Interviewer: What chemical problem does this site on catabolite repression HPr, from Bacillota, pose?

Designer: Exposed leucines and a valine sit beside serines, so a binder has to cover a greasy patch while accommodating hydroxyl groups that would otherwise bond to water. Every structure and outcome here is a computed prediction, untested by experiment.

Interviewer: The target sequence is: MVSKKVTVKNPTGLHLRPAGILCNEAMKYQSQITFVYDGGMANAKSVLSVLGACVKCGNEIELTCEGVDEQEALDHLVAAIDSGLGE

The starting 94-residue minibinder is: GLTKKDFDILKSMQSKQELDYDKIEEDVVKGVKKELKKKFKDAEYLIDPFVKLSDGSYFVNVAALFKGKNKVILANVKFKDLNSFKDEVIKKIQ

Here is the predicted structure of the unmutated complex.
């Protein structure tokens, strides 16, 4: 199990389109992928869960990956978020 | 705020995901959706699989579209057991 804090930088935060992109990247990995924001928990593989976390531009989340590909999943999702999720 | 157009996009995205629903949870979700539709007749719902926490409680994300108001409510719902799910959802979307 591996974890990292990352700041969401794209202008709309984890709104519909960025949420969809994050979910598509997360679905590539076998690991369970979750994040915590503002005391709430989200499943990074569910677009409804990501959207429902209400993460905005400038907010920090803590990603956690657990599974056979956990480090690869974490590294790639952090990079995807750092890249702005299509924005 | 989110509108009906956003809800339809979300519904389409969710339907394309291969989310894993436990059979018991699926039956609970179906039953609760039917009761919510009776209570809020002008509403449509999306409900994710439950996430079981280490303390034995659950959380779930719900989207509720109130068609007459063209308004979507997003809720992160925590509940102790399957019997409390309906009441906790109602608290969040009222």

Each step edits the template, the best binder so far. Does the N61F variant bind less well than the start?

Designer: Yes, it is predicted to bind far less well. N61, on the binder's third strand, lies against target L48 and S49 and hydrogen bonds to that serine. Phenylalanine leaves no reliable pose, perhaps because the ring adds bulk and cannot make the bond.

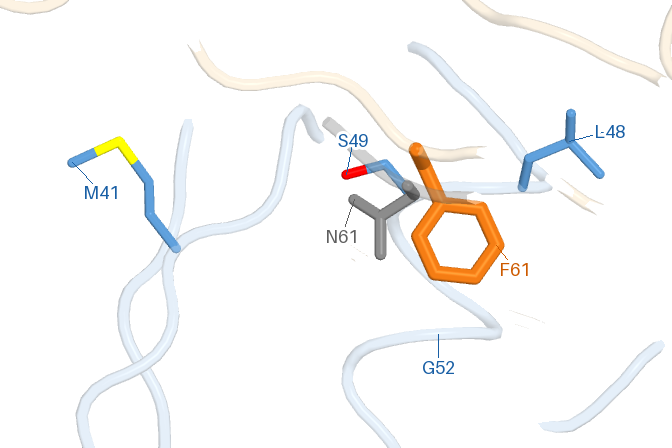
N61F with target M41, L48, S49 and G52, showing the old side chain in gray, the new in orange and target residues in blue. The close-ups each come from a single predicted structure, whose polar contacts are dashed; the discussion ignores those that don't recur across predictions.

Interviewer: Explain what L19Q does to binding.

Designer: It impairs predicted binding. This loop leucine rests on target S46, whereas glutamine only grazes target M27 and K45. Binder Q17 also loses its hydrogen bond to the target V47 backbone, and new packing elsewhere apparently fails to compensate.

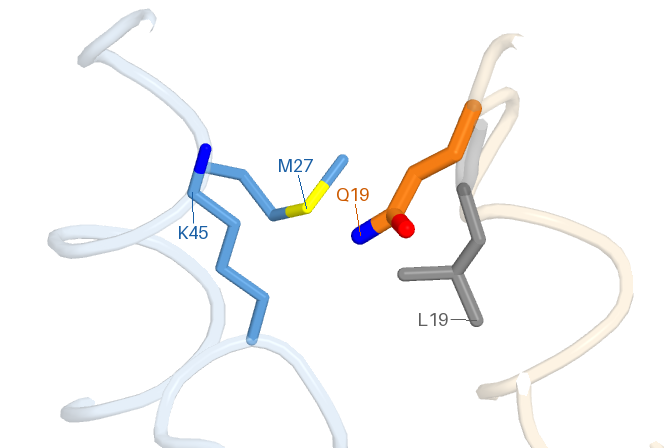
L19Q with target M27 and K45, the old binder laid onto the new pose.

Interviewer: Would D20F with D48F likely compromise the binder's hold?

Designer: Yes, severely, in the prediction. Both are loop positions. D20 has no steady target contact, but D48 hydrogen bonds to target S46 and the S49 backbone and touches target L48. The variant has no dependable pose, and this step alone cannot separate the edits.

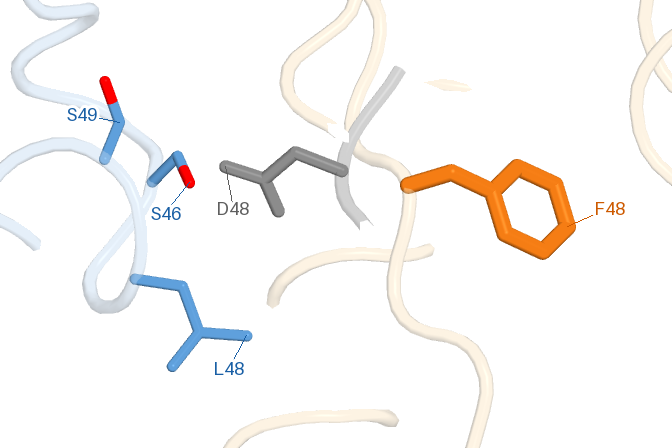
D48F with target S46, L48 and S49.

Interviewer: Does the variant with L2N and L74G bind less well than the template?

Designer: Yes, the modelled binding is much poorer. Binder L2, in a loop, touches target H15, and L74, on the fourth strand, meets target L51. Neither replacement keeps a steady contact, suggesting that lost nonpolar packing at either or both is costly.

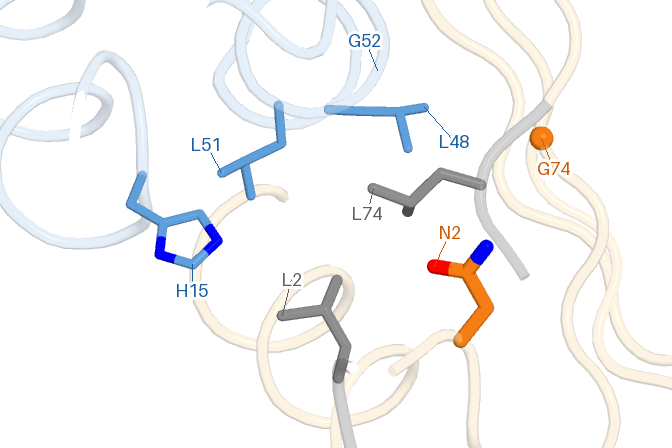
L74G and L2N with target H15, L48, L51 and G52.

Interviewer: What does D48F do by itself?

Designer: It greatly impairs predicted binding, so no edit at binder position 20 is needed for a large loss. No trustworthy pose remains. The ring cannot reproduce the aspartate's bonds to target S46 and S49, and it may crowd them.

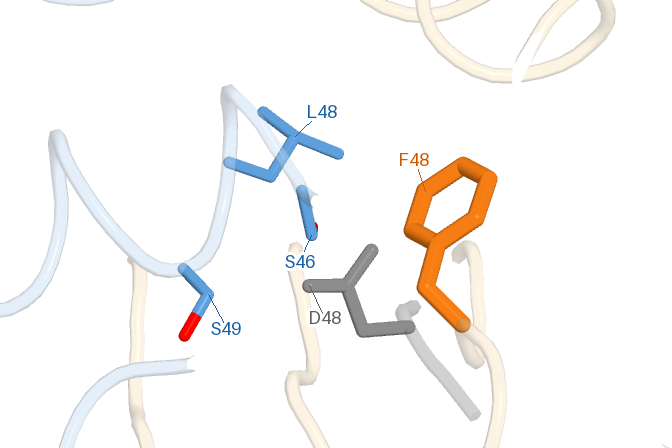
D48F beside target S46, L48 and S49.

Interviewer: Would Q17V with A63E loosen the hold?

Designer: Yes, a large loss is expected. Q17, on the binder's first helix, hydrogen bonds to the backbone of target K45 and V47, which a valine side chain cannot do. A63E, on the third strand, could push a charge against nonpolar target L48. Without a credible pose, both explanations are conjecture.

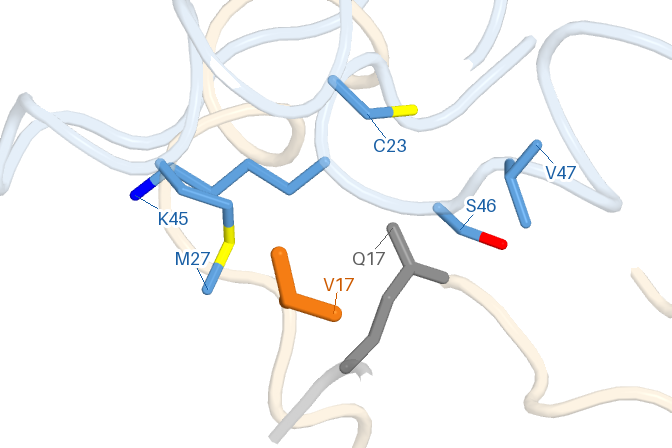
Q17V with target C23, M27, K45, S46 and V47, the variant laid onto the earlier pose.

Interviewer: Does the variant with E18K and L74I bind less well?

Designer: No, it is predicted to bind better, and it becomes the template. Binder loop position 18 has no steady contact before or after. Where L74 meets only target L51, isoleucine reaches target L48, L51 and G52. Binder V51, F59 and A63 also gain packing against target N43, A42 and L48, respectively. Branching nearer the backbone may seat the sheet more snugly, though the lysine could contribute too.

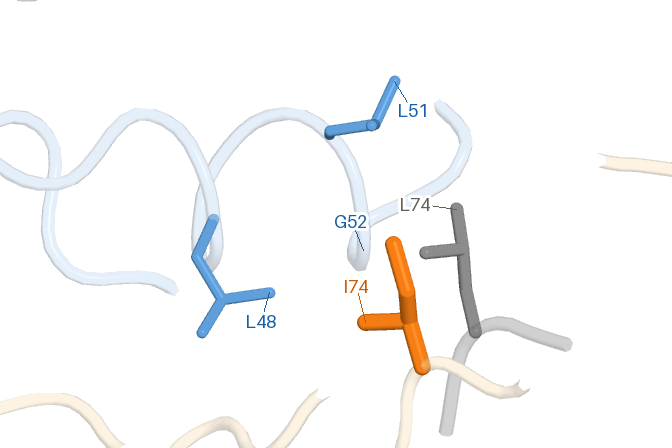
L74I with target L48, L51 and G52.

Interviewer: Explain what I9V with Q17W does to this new template.

Designer: The pair sharply impairs modelled binding. On the first helix, valine keeps the contact of I9 with target L16. Tryptophan spreads over target C23, K45, S46 and V47 without glutamine's hydrogen bonds, while binder D6 and M13 leave target L16. The large ring may displace the helix, but its effect is not isolated.

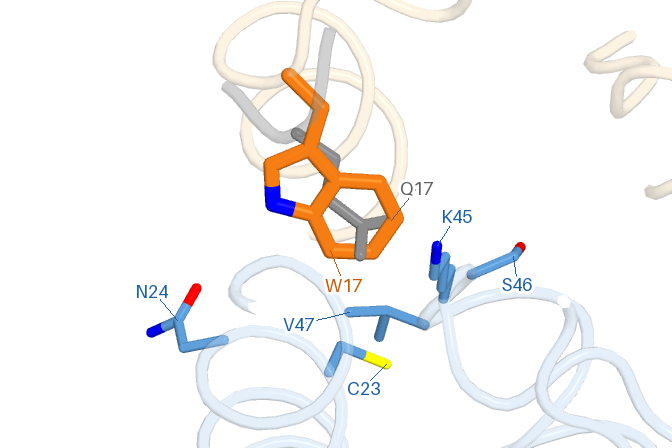
Q17W with target C23, N24, K45, S46 and V47.

Interviewer: Would N61D with V62L likely compromise the hold?

Designer: Yes, the predicted hold is far weaker, with no convincing pose. On the third strand, N61D puts a charge where a neutral amide meets target L48 and S49, and V62L enlarges a residue that only brushes target L48. Burying the charge may be costly, but either edit could be responsible.

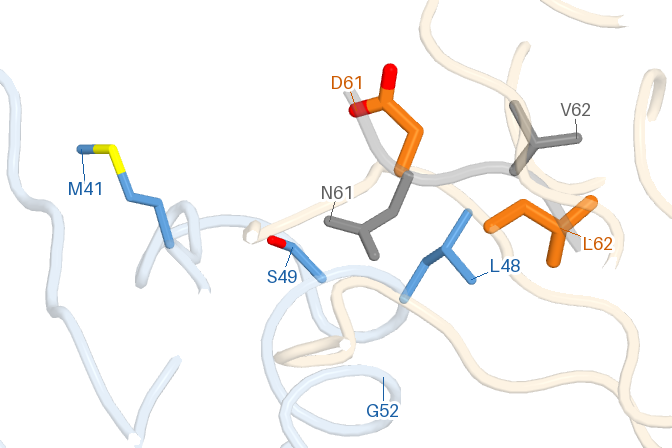
N61D and V62L with target M41, L48, S49 and G52, the variant laid onto the earlier pose.

Interviewer: Does the variant with Q14M and D48F bind less well?

Designer: Yes, far less well, as computed. On the first helix, methionine turns a glancing contact with target L48 into packing. Binder F48, however, loses the aspartate's contacts with target S46 and L48, and binder I74 leaves target L51. New hydrogen bonds elsewhere do not rescue it, and the outcome matches D48F alone.

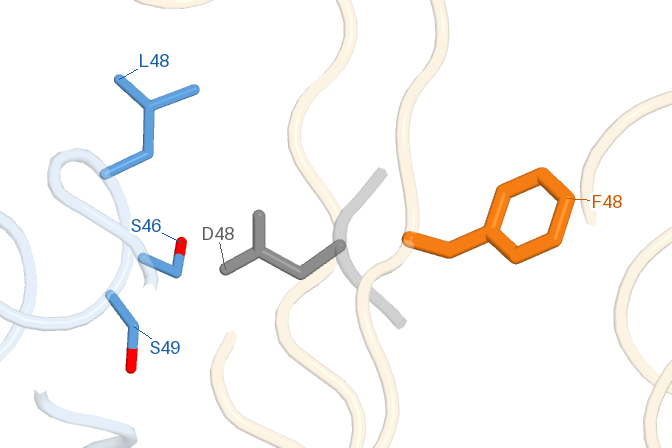
D48F near target S46, L48 and S49.

Interviewer: What does L19Y do to binding?

Designer: It weakens predicted binding. In this template, L19 touches target M27, K45 and S46, and tyrosine keeps only the serine. As with L19Q, binder M13 leaves target L16 and binder Q17 loses a hydrogen bond. Leucine's shape may suit this loop better.

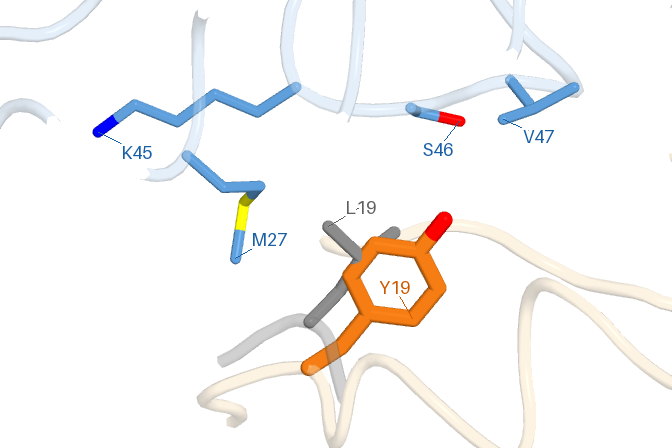
L19Y with target M27, K45, S46 and V47.

Interviewer: Would L10F with D48L compromise the hold?

Designer: Yes, it is expected to weaken greatly. From the first helix, L10 nestles among target L16, V47, L48 and L51, where a ring might not fit. D48L removes the hydrogen bond to target S46 while retaining bulk. The binder cannot be placed reliably, so the cause stays open.

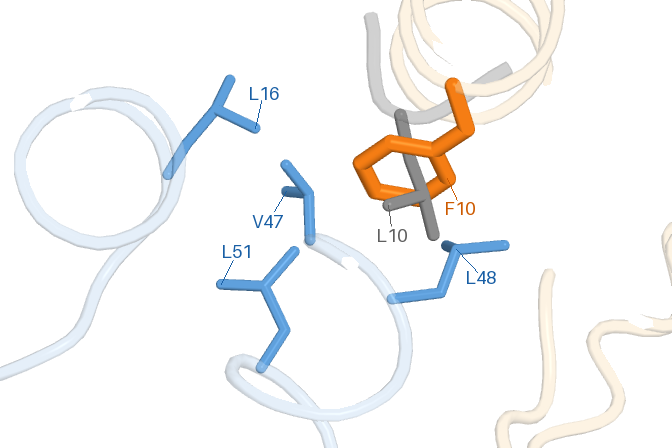
L10F with target L16, V47, L48 and L51.

Interviewer: Does the variant with L10A and L53F bind less well?

Designer: Yes, its predicted binding is weaker. Of that same target cluster, alanine reaches only L48. On the second strand, F53 touches target M41 just as leucine does. The underfilled cluster is a plausible cause, although the edits come together.

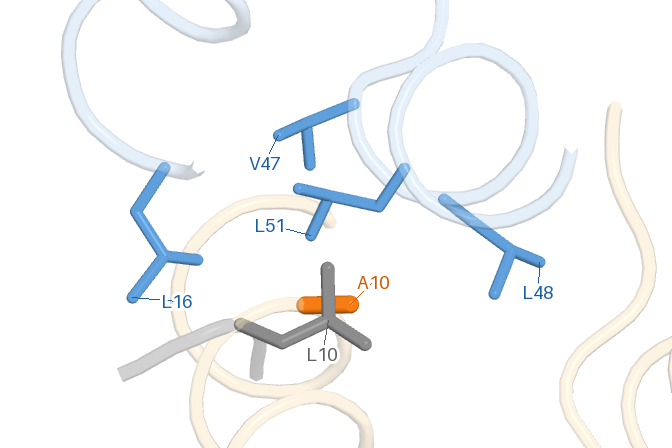
L10A with target L16, V47, L48 and L51.

Interviewer: Explain what M13F does.

Designer: It impairs computed binding. This first-helix methionine lies against target L16 and V47, and phenylalanine exchanges target L16 for G20. Binder Q17 also loses its contacts with target S46 and V47. A flexible chain may fit here more easily than a rigid ring.

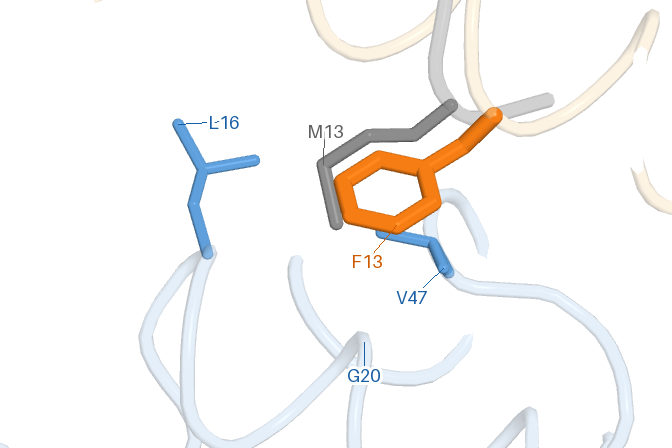
M13F with target L16, G20 and V47.

Interviewer: Would L10F with N76D loosen the hold?

Designer: Yes, the prediction is much worse, with no settled pose. The ring may again crowd the cluster around target V47. N76, on the fourth strand, hydrogen bonds to the target M41 backbone, and aspartate would lose the amide's ability to donate a bond. Neither edit is tested alone.

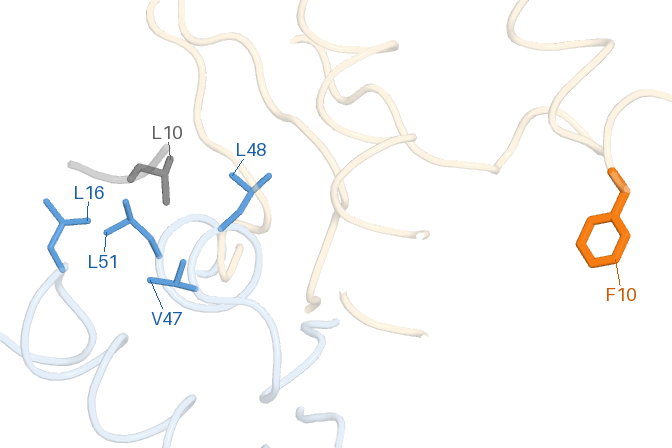
L10F with target L16, V47, L48 and L51, the variant laid onto the earlier pose.

Interviewer: Does the variant with L19I and D48P bind less well?

Designer: Yes, by a wide predicted margin. Isoleucine keeps target M27 but loses K45 and S46. Proline rests against target S46 and L48 without the aspartate's hydrogen bond. Reduced reach in one binder loop or a stiffened backbone in the other could be responsible.

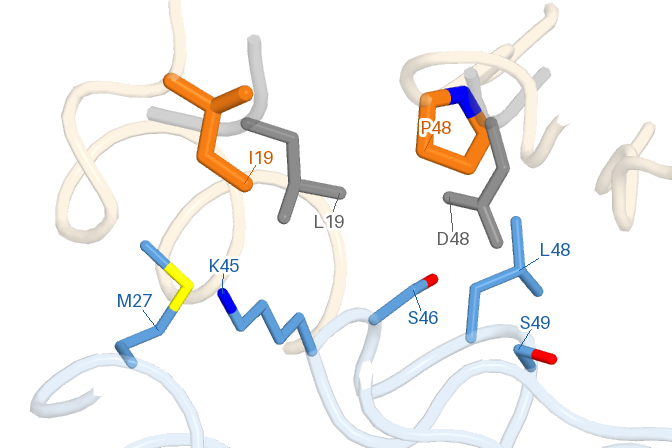
D48P and L19I with target M27, K45, S46, L48 and S49.

Interviewer: What does D48G do to binding?

Designer: It enhances predicted binding and joins the template. Glycine gives up the hydrogen bond and only skims target S46 and L48, but binder P49 now settles against target S46, binder L46 against target L48, and binder M13 against target G20. Removing the side chain may let the loop draw closer, as phenylalanine, leucine and proline presumably cannot. Binder Q17 loses its contacts with target S46 and V47 here too, so that loss alone is a doubtful explanation for earlier setbacks.

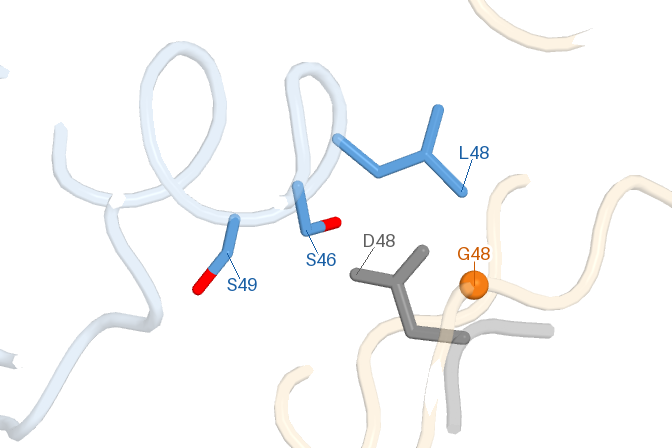
D48G with target S46, L48 and S49.

Interviewer: Would P49D likely compromise the hold?

Designer: Yes, the modelled hold weakens greatly. The loop proline's packing against target S46 gives way to a faint contact between aspartate and target N43. Proline probably supplies both a packing surface and a useful loop shape.

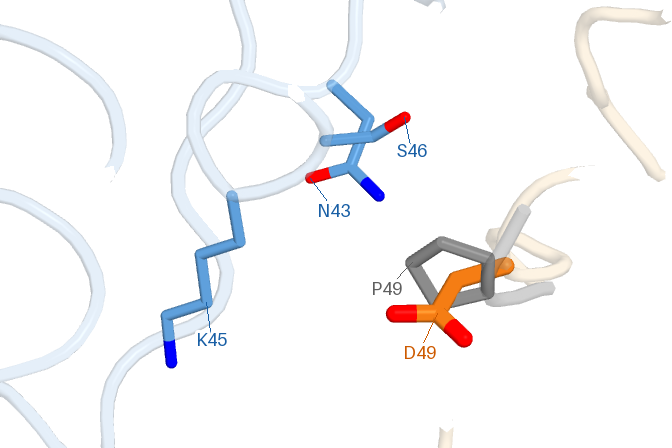
P49D with target N43, K45 and S46.

Interviewer: Does the variant with F59A and A63L bind less well?

Designer: Yes, it is predicted to bind far less well, and its pose is uncertain. On the third strand, F59 covers target M41, A42 and N43, while A63 fits against target L48. Shrinking the first could leave a gap and enlarging the second could cause a clash, but their shares are unknown.

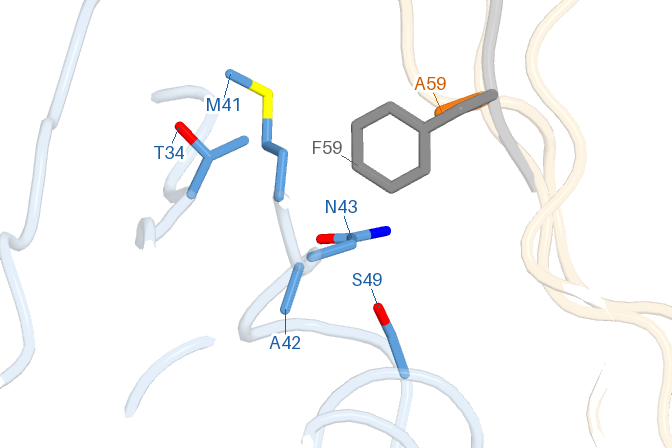
F59A with target T34, M41, A42, N43 and S49, the variant laid onto the earlier pose.

Interviewer: Which design is best overall?

Designer: The one carrying E18K, L74I and D48G, which has a confidently modelled interface and is predicted to bind far better than the start.

Its sequence is: GLTKKDFDILKSMQSKQKLDYDKIEEDVVKGVKKELKKKFKDAEYLIGPFVKLSDGSYFVNVAALFKGKNKVIIANVKFKDLNSFKDEVIKKIQ

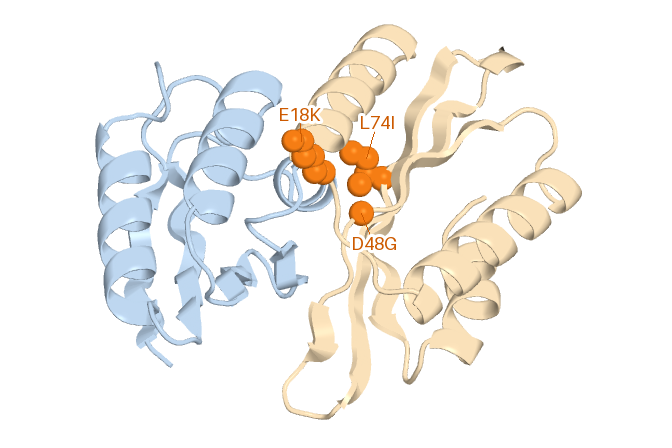
The final complex, with the target pale blue, the binder pale orange and the edits E18K, D48G and L74I as orange spheres.

Interviewer: What does this target want from a binder?

Designer: The predictions favor closely fitted nonpolar cover for target L16, V47, L48 and L51. The binder's helix supplies I9, a medium-sized L10 and a flexible M13, while its sheet supplies L46, a small A63 and a branched I74. Binder F59 lays an aromatic ring over the target's strand, and the neutral amides of binder N61 and N76 bond to target S49 and the M41 backbone. Several of these preferences rest only on contacts or paired edits.

Single edits give clearer support for binder G48 followed by P49 beside target S46, and for leucine over glutamine or tyrosine at binder position 19, although that leucine lies outside the final interface. The predictions argue against phenylalanine at binder positions 13, 48 and 61 and aspartate at 49. More tentatively, they discourage resizing binder L10, stripping the side chains from 59 or 74, and adding negative charge at 61, 63 or 76.